Side-chain swaps in a minibinder against S-adenosylmethionine decarboxylase proenzyme

The target is S-adenosylmethionine decarboxylase proenzyme from Bacteroidota.

Target sequence: MNELGLHILMEFNDCSLDILNDLESLEVAMNDAAAASKATIIKSVFHQFSPQGVTGVVVVAESHLAIHTWPEHGYAAVDFFTCNLKMDYKKAYDLLVERLNSKNHNFKSIKRGLIVSKSLENELSNS

Starting binder sequence: ETLMEVFEEFLPEIEARAEEIAYELKGGKAEGEPMTFVDEDGVEYIALISVEVKDGIAYVKIKFYANIPGYNERIIMRYPIPLN

The predicted pose of the binder on its target:
Amino acid sequence: MNELGLHILMEFNDCSLDILNDLESLEVAMNDAAAASKATIIKSVFHQFSPQGVTGVVVVAESHLAIHTWPEHGYAAVDFFTCNLKMDYKKAYDLLVERLNSKNHNFKSIKRGLIVSKSLENELSNS
Amino acid sequence: ETLMEVFEEFLPEIEARAEEIAYELKGGKAEGEPMTFVDEDGVEYIALISVEVKDGIAYVKIKFYANIPGYNERIIMRYPIPLN
Repeated sequence: MNELGLHILMEFNDCSLDILNDLESLEVAMNDAAAASKATIIKSVFHQFSPQGVTGVVVVAESHLAIHTWPEHGYAAVDFFTCNLKMDYKKAYDLLVERLNSKNHNFKSIKRGLIVSKSLENELSNS
Repeated sequence: ETLMEVFEEFLPEIEARAEEIAYELKGGKAEGEPMTFVDEDGVEYIALISVEVKDGIAYVKIKFYANIPGYNERIIMRYPIPLN
């Protein structure tokens, strides 16, 4: 293992407008997603903007989850960052698909903290 | 002054009240009386506290907002208090 963490960038499109501006529902959904991934929740803070949109963070022992919504675009961006590579981020993702009622969604994983960079540099140079 | 800055100013007092509720509650759920704060400009803010005790842990939820008609900015903070 040559990375310190895994960053999952989740895209939720075609979500229900009402849900993406519902502070209470989003706060519950994000805390439930963290729990479903077996994260140890430390605290969370969510902020609803005027006229619309929600941002929030769930701080977990393994790192964090974050969300930002754009109800006017039916879109939410979720970050799932973990230093525990065995954490079940797919359960968190599947839960959020359901809770946001997203009809068009995907995620990408990005390795973070690559410590043996000379080996990686040699591989990129030979490409 | 942003809502988050005002929240941070009053948060120690809100957390102290949440802890009182948590230690008085043996189990189940309770809500504190709404707390009211007034800033230097006379703006009123409301803090709502709910606490649920389960398996020796008090789960605190705080909702905070300015009491201004038509203004919909809100903060929710959630954290646990282990009880011993």

All structures and binding effects described here are computed predictions, not measurements.

Round 1 applies Lys63→Asp + Glu73→His + Arg74→Val + Tyr79→Arg to the starting binder. Lys63 forms a salt bridge with target Glu24, Glu73 hydrogen-bonds to target His47, Arg74 rests against target Leu23, and Tyr79 grazes target Ile42 and Lys43. As a result of the swaps, much predicted affinity is lost. No reliable binding pose emerges, and although Asp63 may repel Glu24, the four effects cannot be separated.

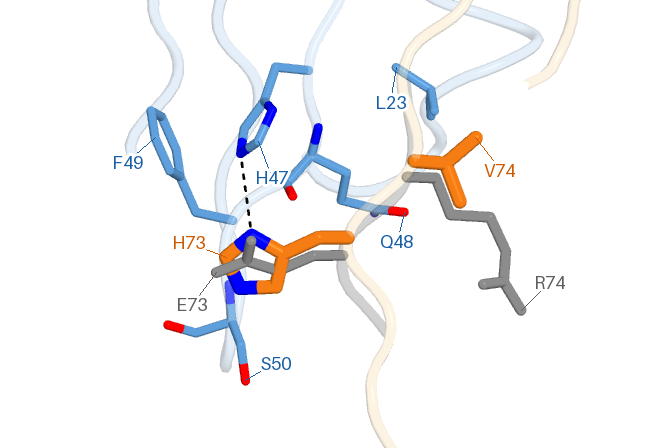
Binder swaps Glu73→His and Arg74→Val near target Leu23 and His47, with old side chains gray, new ones orange and target residues blue. Each close-up shows one of several predicted models, with close polar atoms joined by dashes; the text follows the consensus of the predictions, so the two can differ.

Round 2 tries Glu73→Tyr + Arg74→Leu. Besides their contacts with target His47 and Leu23, Glu73 lies against target Phe49 and Ser50, and the backbone of Arg74 bonds to that of target Gln48. Taken on its own, the pair appears to disfavor modelled binding strongly. The complex is uncertain, perhaps because tyrosine cannot replace the carboxylate at His47.

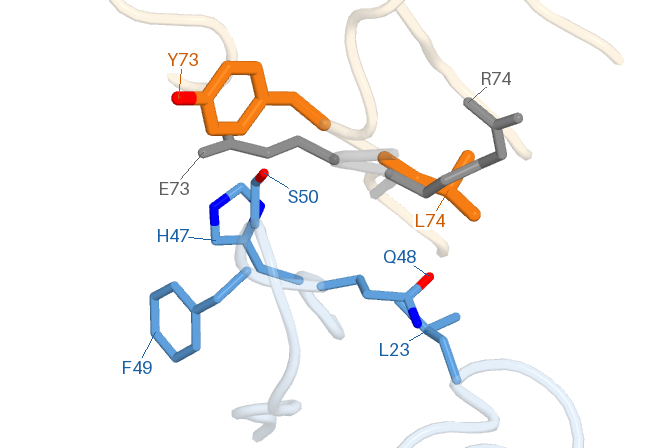
Binder swaps Arg74→Leu and Glu73→Tyr near target Leu23, His47 and Gln48.

Round 3 isolates Glu73→His, at the loop residue that hydrogen-bonds to target His47. Per the model, binding moves downward relative to the starting design. This swap alone leaves the binder without a dependable placement, suggesting that the glutamate helps anchor the loop.

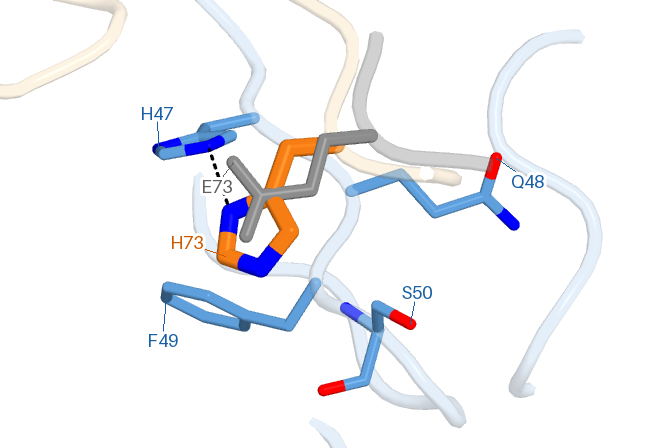
Binder swap Glu73→His near target His47, Phe49 and Ser50.

Round 4 combines Lys63→Glu + Asn72→Glu + Arg74→Ile + Ile76→Leu. On the target, Lys63 pairs with Glu24, Asn72 hydrogen-bonds to Ser50 and the Pro51 backbone, Arg74 touches Leu23, and Ile76 sits against Leu23, Glu24 and Glu27. The set is a predicted loser for binding. Ile74 and Leu76 keep their backbone bonds, but Glu72 only brushes target Gln48, and Glu63 lies close to the like-charged target Glu24. Repulsion and lost hydrogen bonds are both plausible causes.

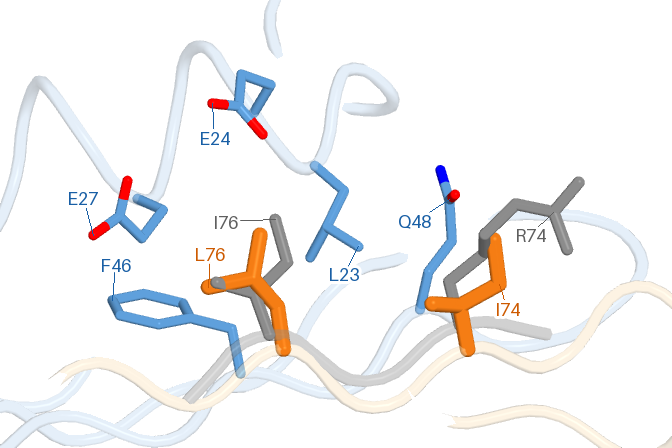
Binder swaps Ile76→Leu and Arg74→Ile near target Leu23, Glu24 and Glu27.

Round 5 makes Pro80→Tyr, where the proline just reaches target Ile42. In the prediction, this binder roughly matches the starting design and is not carried forward. Tyr80 packs against Ile42, but the added contact at the edge of the site seems to contribute little.

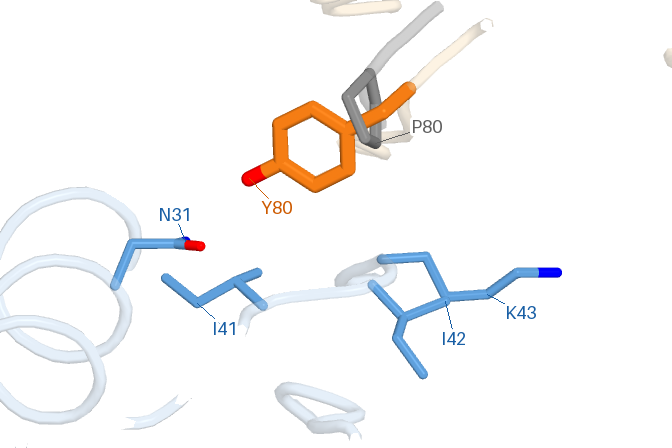
Binder swap Pro80→Tyr near target Ile41, Ile42 and Lys43.

Round 6 introduces Lys61→Arg + Arg74→His + Met77→His + Arg78→Tyr. Lys61 and Arg78 form salt bridges with target Glu24 and Glu27, respectively, while Arg74 touches target Leu23 and Met77 covers target Val45. With these swaps, computed affinity falls steeply. No trustworthy pose is available, though a polar histidine may suit the hydrophobic Val45 poorly.

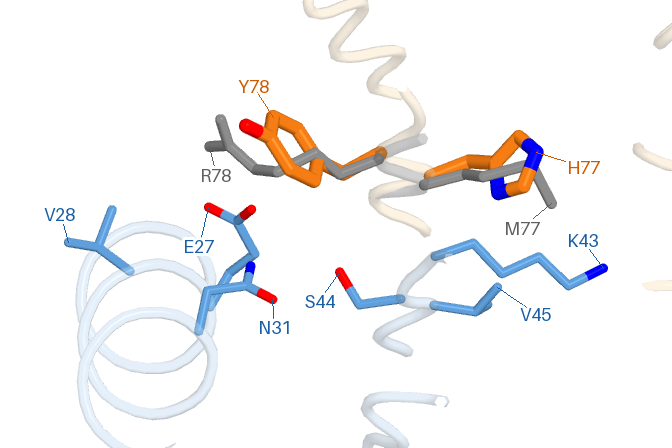
Binder swaps Arg78→Tyr and Met77→His near target Glu27, Ser44 and Val45.

Round 7 tests Ile76→Gly + Tyr79→Leu. Ile76 contacts Leu23, Glu24 and Glu27 on the target helix, whereas Tyr79 skims target Ile42 and Lys43. The pair appears binding-neutral in the model and is not kept. Leu79 stays peripheral, and Gly76 retains only the backbone bond to target Phe46. The bridge from binder Lys61 to Glu24 also disappears, so the contacts do not readily explain the tolerance.

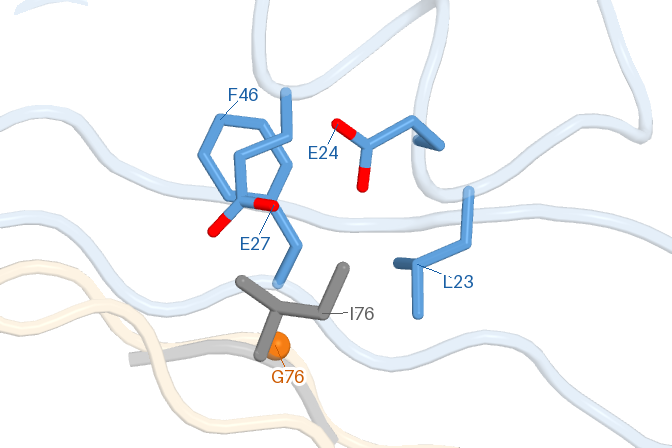
Binder swap Ile76→Gly near target Leu23, Glu24, Glu27 and Phe46.

Round 8 makes Glu73→Thr + Ile76→Leu, changing the partner of target His47 and a residue facing the target helix. Modelled binding moves downward from the starting design. The pose is unreliable, as with each earlier replacement of Glu73, and threonine may be too short to reach His47.

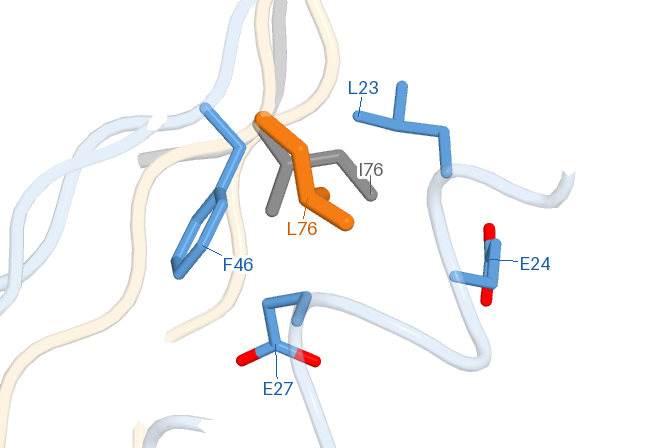
Binder swap Ile76→Leu near target Leu23, Glu24, Glu27 and Phe46.

Round 9 makes Lys63→Arg + Ile76→Leu, at two residues that meet target Glu24, through a salt bridge and packing respectively. The pair is a predicted winner for binding and becomes the best design so far. Arg63 keeps the bridge, and Leu76 keeps the helix contacts. Binder Lys61 switches from target Glu24 to Glu27, while binder Glu73 settles against target His47 and leaves Phe49 and Ser50. Dividing the two acids between Lys61 and Arg63 may improve charge pairing, but neither swap is tested alone.

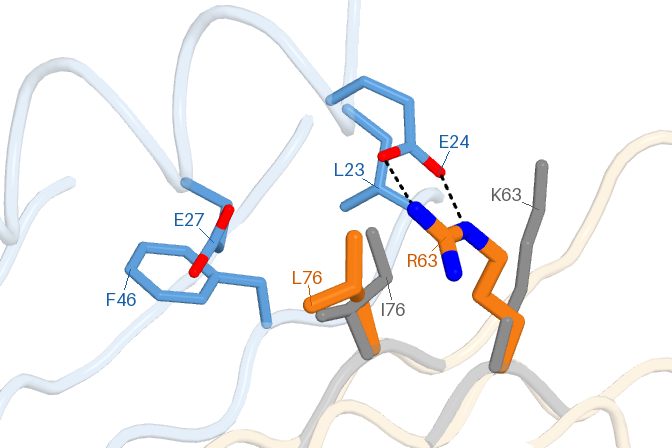
Binder swaps Ile76→Leu and Lys63→Arg near target Leu23, Glu24 and Glu27.

Round 10 adds Lys61→Arg + Asn72→Asp + Ile75→Leu + Leu76→Gln to that design. On the target, the old residues contact Glu27, the Ser50–Pro51 loop, His47 and the helix, in that order. The resulting binder is predicted to underperform the best design so far by a wide margin. It cannot be placed with confidence, so contacts do not identify the cause.

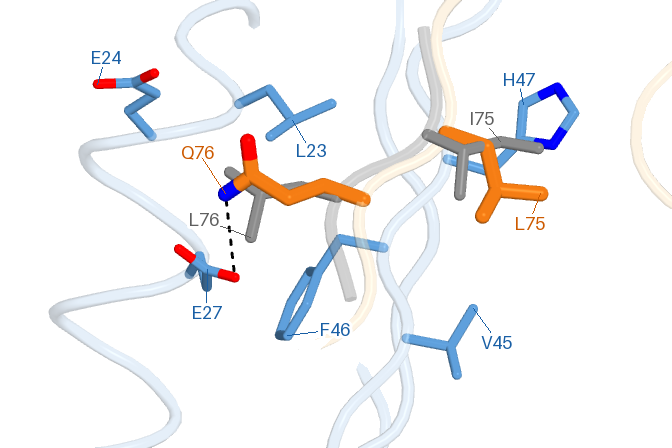
Binder swaps Leu76→Gln and Ile75→Leu near target Leu23, Glu27 and His47.

Round 11 tries Glu73→Phe + Arg78→Asn, replacing the hydrogen-bond partner of target His47 and a salt-bridge partner of target Glu27. As a result, a large amount of predicted affinity is lost. The pose is again unresolved, consistent with a need for Glu73, whose hydrogen bond phenylalanine cannot supply, although Asn78 may contribute.

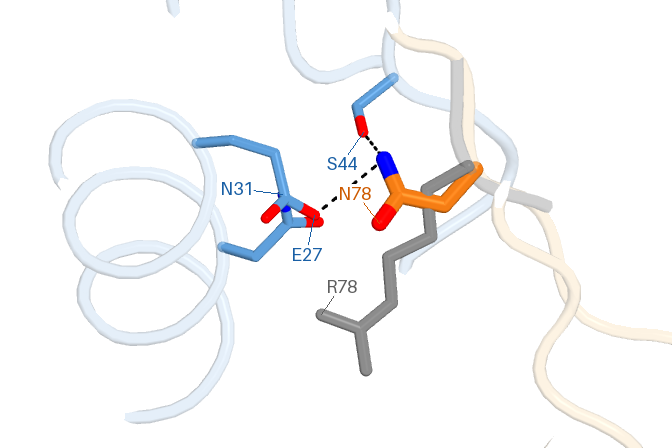
Binder swap Arg78→Asn near target Glu27, Asn31 and Ser44.

Round 12 makes Ile75→Arg, where the isoleucine leans on target His47. Taken on its own, the swap appears neutral for computed binding and is not kept. Arg75 preserves the packing and adds a hydrogen bond to His47, a gain perhaps offset by the cost of removing water from a charged group.

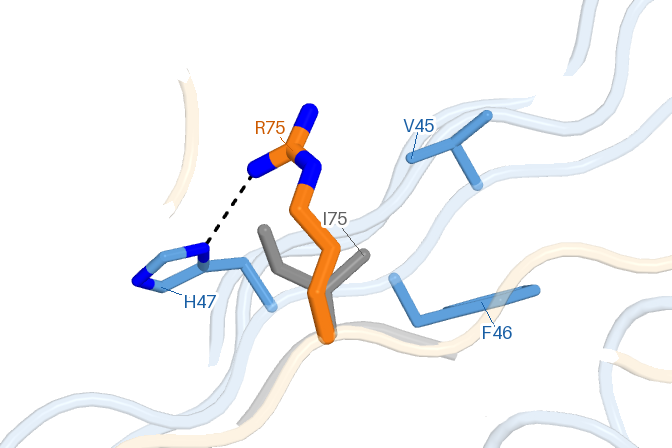
Binder swap Ile75→Arg near target Val45, Phe46 and His47.

Round 13 combines Tyr45→His + Tyr71→Glu + Asn72→Ile + Arg78→Met. Binder Tyr45 has no persistent target contact, Tyr71 and Asn72 touch target Ser50, and Arg78 pairs with target Glu27. Per the model, binding moves upward, and all four swaps are carried forward. His45 and Glu71 make no steady contact, Ile72 rests on target Gln48, and Met78 meets target Asn31 while keeping the backbone bond to target Ser44. Nonpolar packing may outweigh the polar bonds given up, but no single swap can be credited.

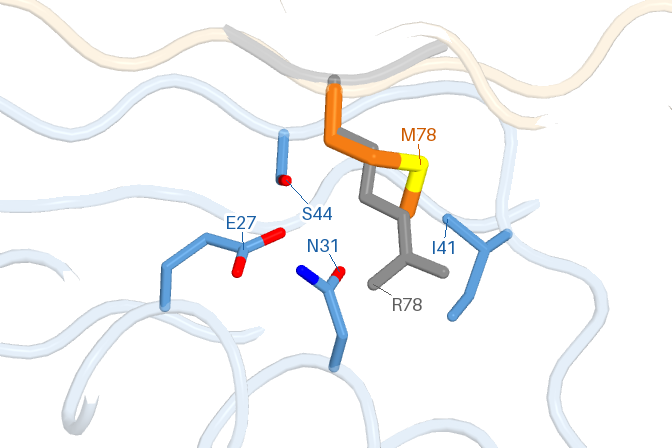
Binder swap Arg78→Met near target Glu27, Asn31 and Ser44.

Round 14 tests Thr2→Asn, in a binder loop with no lasting target contact. The swap can be called neutral for predicted binding and is set aside. Asn2 also stays off the target, which probably explains the result.

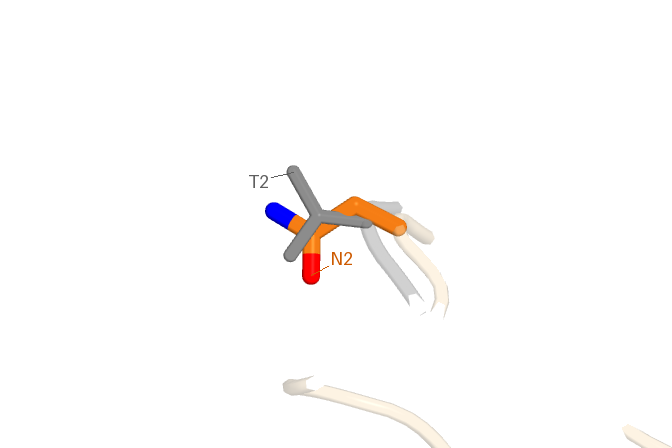
Binder swap Thr2→Asn, with no target residue near enough to draw.

Round 15 makes Leu3→His + Met77→Phe. Leu3 grazes target His47, and Met77 lies on target Val45. In the model, this binder falls far short of the best design so far. His3 remains marginal and Phe77 touches target Lys43 and Val45, but binder Glu73 loses its hydrogen bond and packing with His47. Either swap might disturb that anchor indirectly.

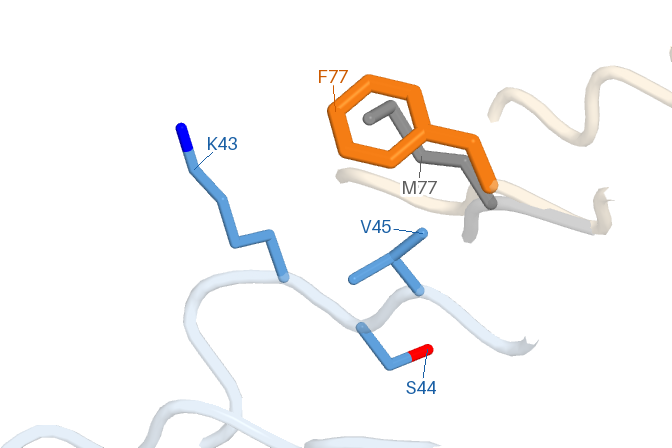
Binder swap Met77→Phe near target Lys43, Ser44 and Val45.

Round 16 introduces Ile72→Val + Arg74→Thr + Leu76→Asn + Tyr79→Trp. Ile72 and Arg74 contact target Gln48, Leu76 lies against the target helix, and Tyr79 now rests on target Lys43. As a result of these swaps, predicted affinity is lost. Thr74 touches target Leu23 and Trp79 stays on Lys43, but Val72 makes only glancing contact, and Asn76 trades packing on target Glu24 for a hydrogen bond to target Glu27. Looser packing and a polar amide beside Leu23 may both count against it.

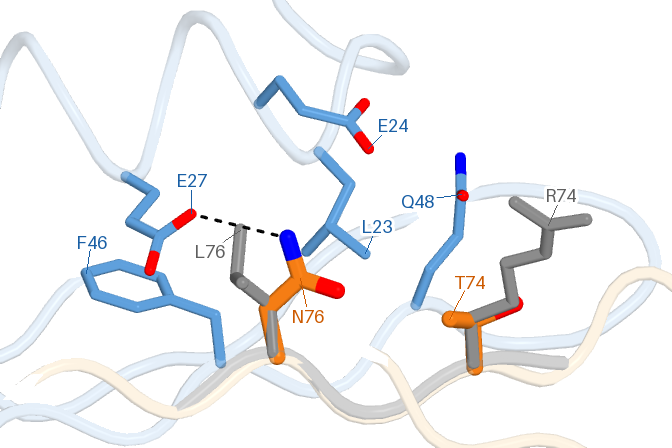
Binder swaps Leu76→Asn and Arg74→Thr near target Leu23, Glu27 and Gln48.

Round 17 makes Tyr79→Val alone, replacing the ring that rests on target Lys43. Taken on its own, the swap appears to favor modelled binding, and it is kept. Val79 scarcely reaches target Ile42 and Lys43, but binder Pro80 gains packing on target Ile41, and binder Lys61 on target Glu27. A compact, β-branched residue suits a strand and may let this one seat more closely.

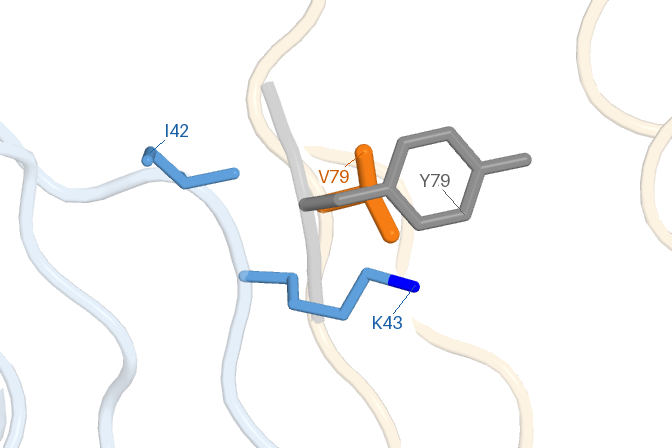
Binder swap Tyr79→Val near target Ile42 and Lys43.

Round 18 applies Ile72→Leu + Arg74→Tyr + Val79→Tyr + Pro80→Tyr. Ile72 and Val79 touch the target only lightly, Arg74 lies on target Leu23, and Pro80 covers target Ile41 and Ile42. Computed binding moves sharply downward from the best design so far. Tyr74 gains a hydrogen bond to target Glu24, but Tyr80 misses Ile41, and binder Lys61 and Leu76 lose packing on target Glu27 and Glu24, respectively. Undoing Val79 probably contributes, and the added rings may hold the strand less snugly against the target.

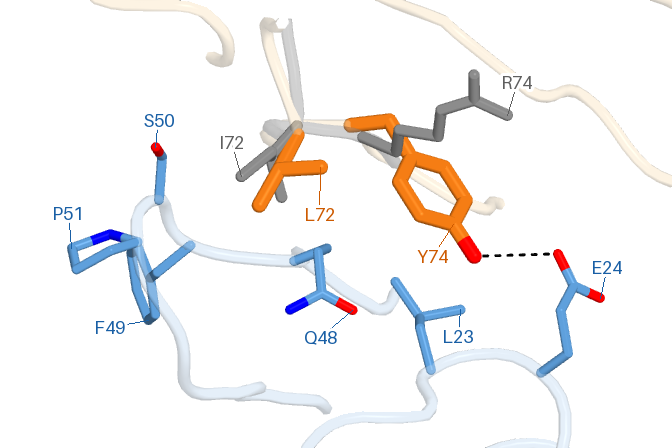
Binder swaps Arg74→Tyr and Ile72→Leu near target Leu23, Glu24 and Gln48.

Round 19 tests Pro12→Asp + Arg63→Glu. Pro12 has no steady target contact, while Arg63 pairs with target Glu24. The pair is a predicted loser for binding. Neither new residue engages the target, and the lost salt bridge is the likelier cause, in line with the earlier acids at binder position 63.

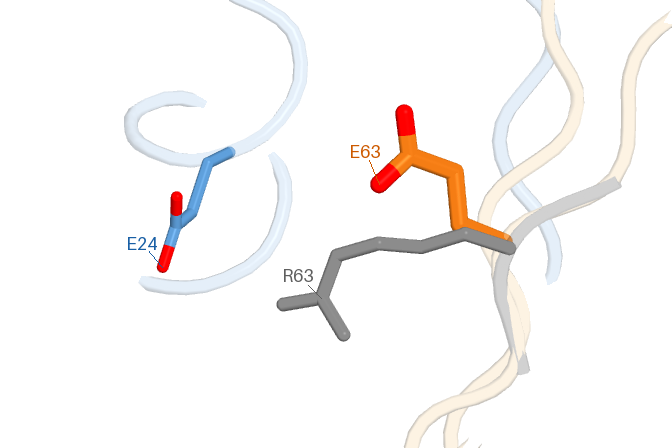
Binder swap Arg63→Glu near target Glu24.

The best design overall comes from round 17 and carries Tyr45→His + Lys63→Arg + Tyr71→Glu + Asn72→Ile + Ile76→Leu + Arg78→Met + Tyr79→Val. Its interface is modelled with confidence, and it is predicted to bind far better than the starting design.

Final binder sequence: ETLMEVFEEFLPEIEARAEEIAYELKGGKAEGEPMTFVDEDGVEHIALISVEVKDGIAYVKIRFYANIPGEIERILMMVPIPLN

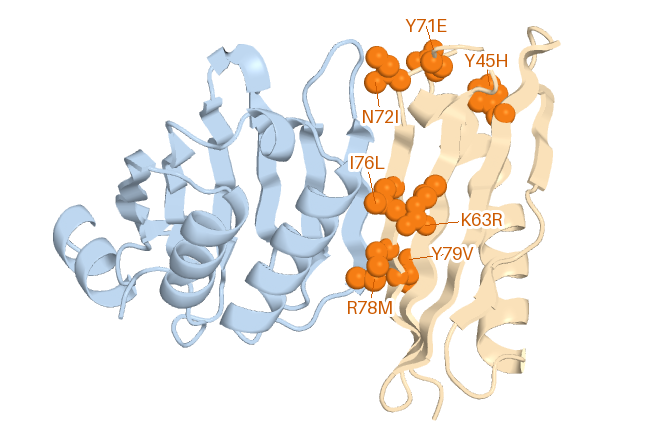
The final complex, with the target pale blue, the binder pale orange and side chains that differ from the start as orange spheres.

The predictions favor a binder strand whose backbone at positions 74, 76 and 78 pairs with target Gln48, Phe46 and Ser44. Beside it, they favor glutamate at binder position 73 for target His47, and basic side chains at 61 and 63 for target Glu27 and Glu24. Along the strand, they favor moderately sized nonpolar residues: Leu76 against the target helix, Met77 on target Val45, Met78, a compact Val79, and Pro80 on target Ile41 and Ile42. Binder position 75 accepts isoleucine or arginine.

The predictions argue most directly against replacing binder Glu73. Designs with an acid at 63, a polar amide at 76, an aromatic ring at 77 or any replacement of Arg74 also fare worse, although those swaps are only ever tested alongside others.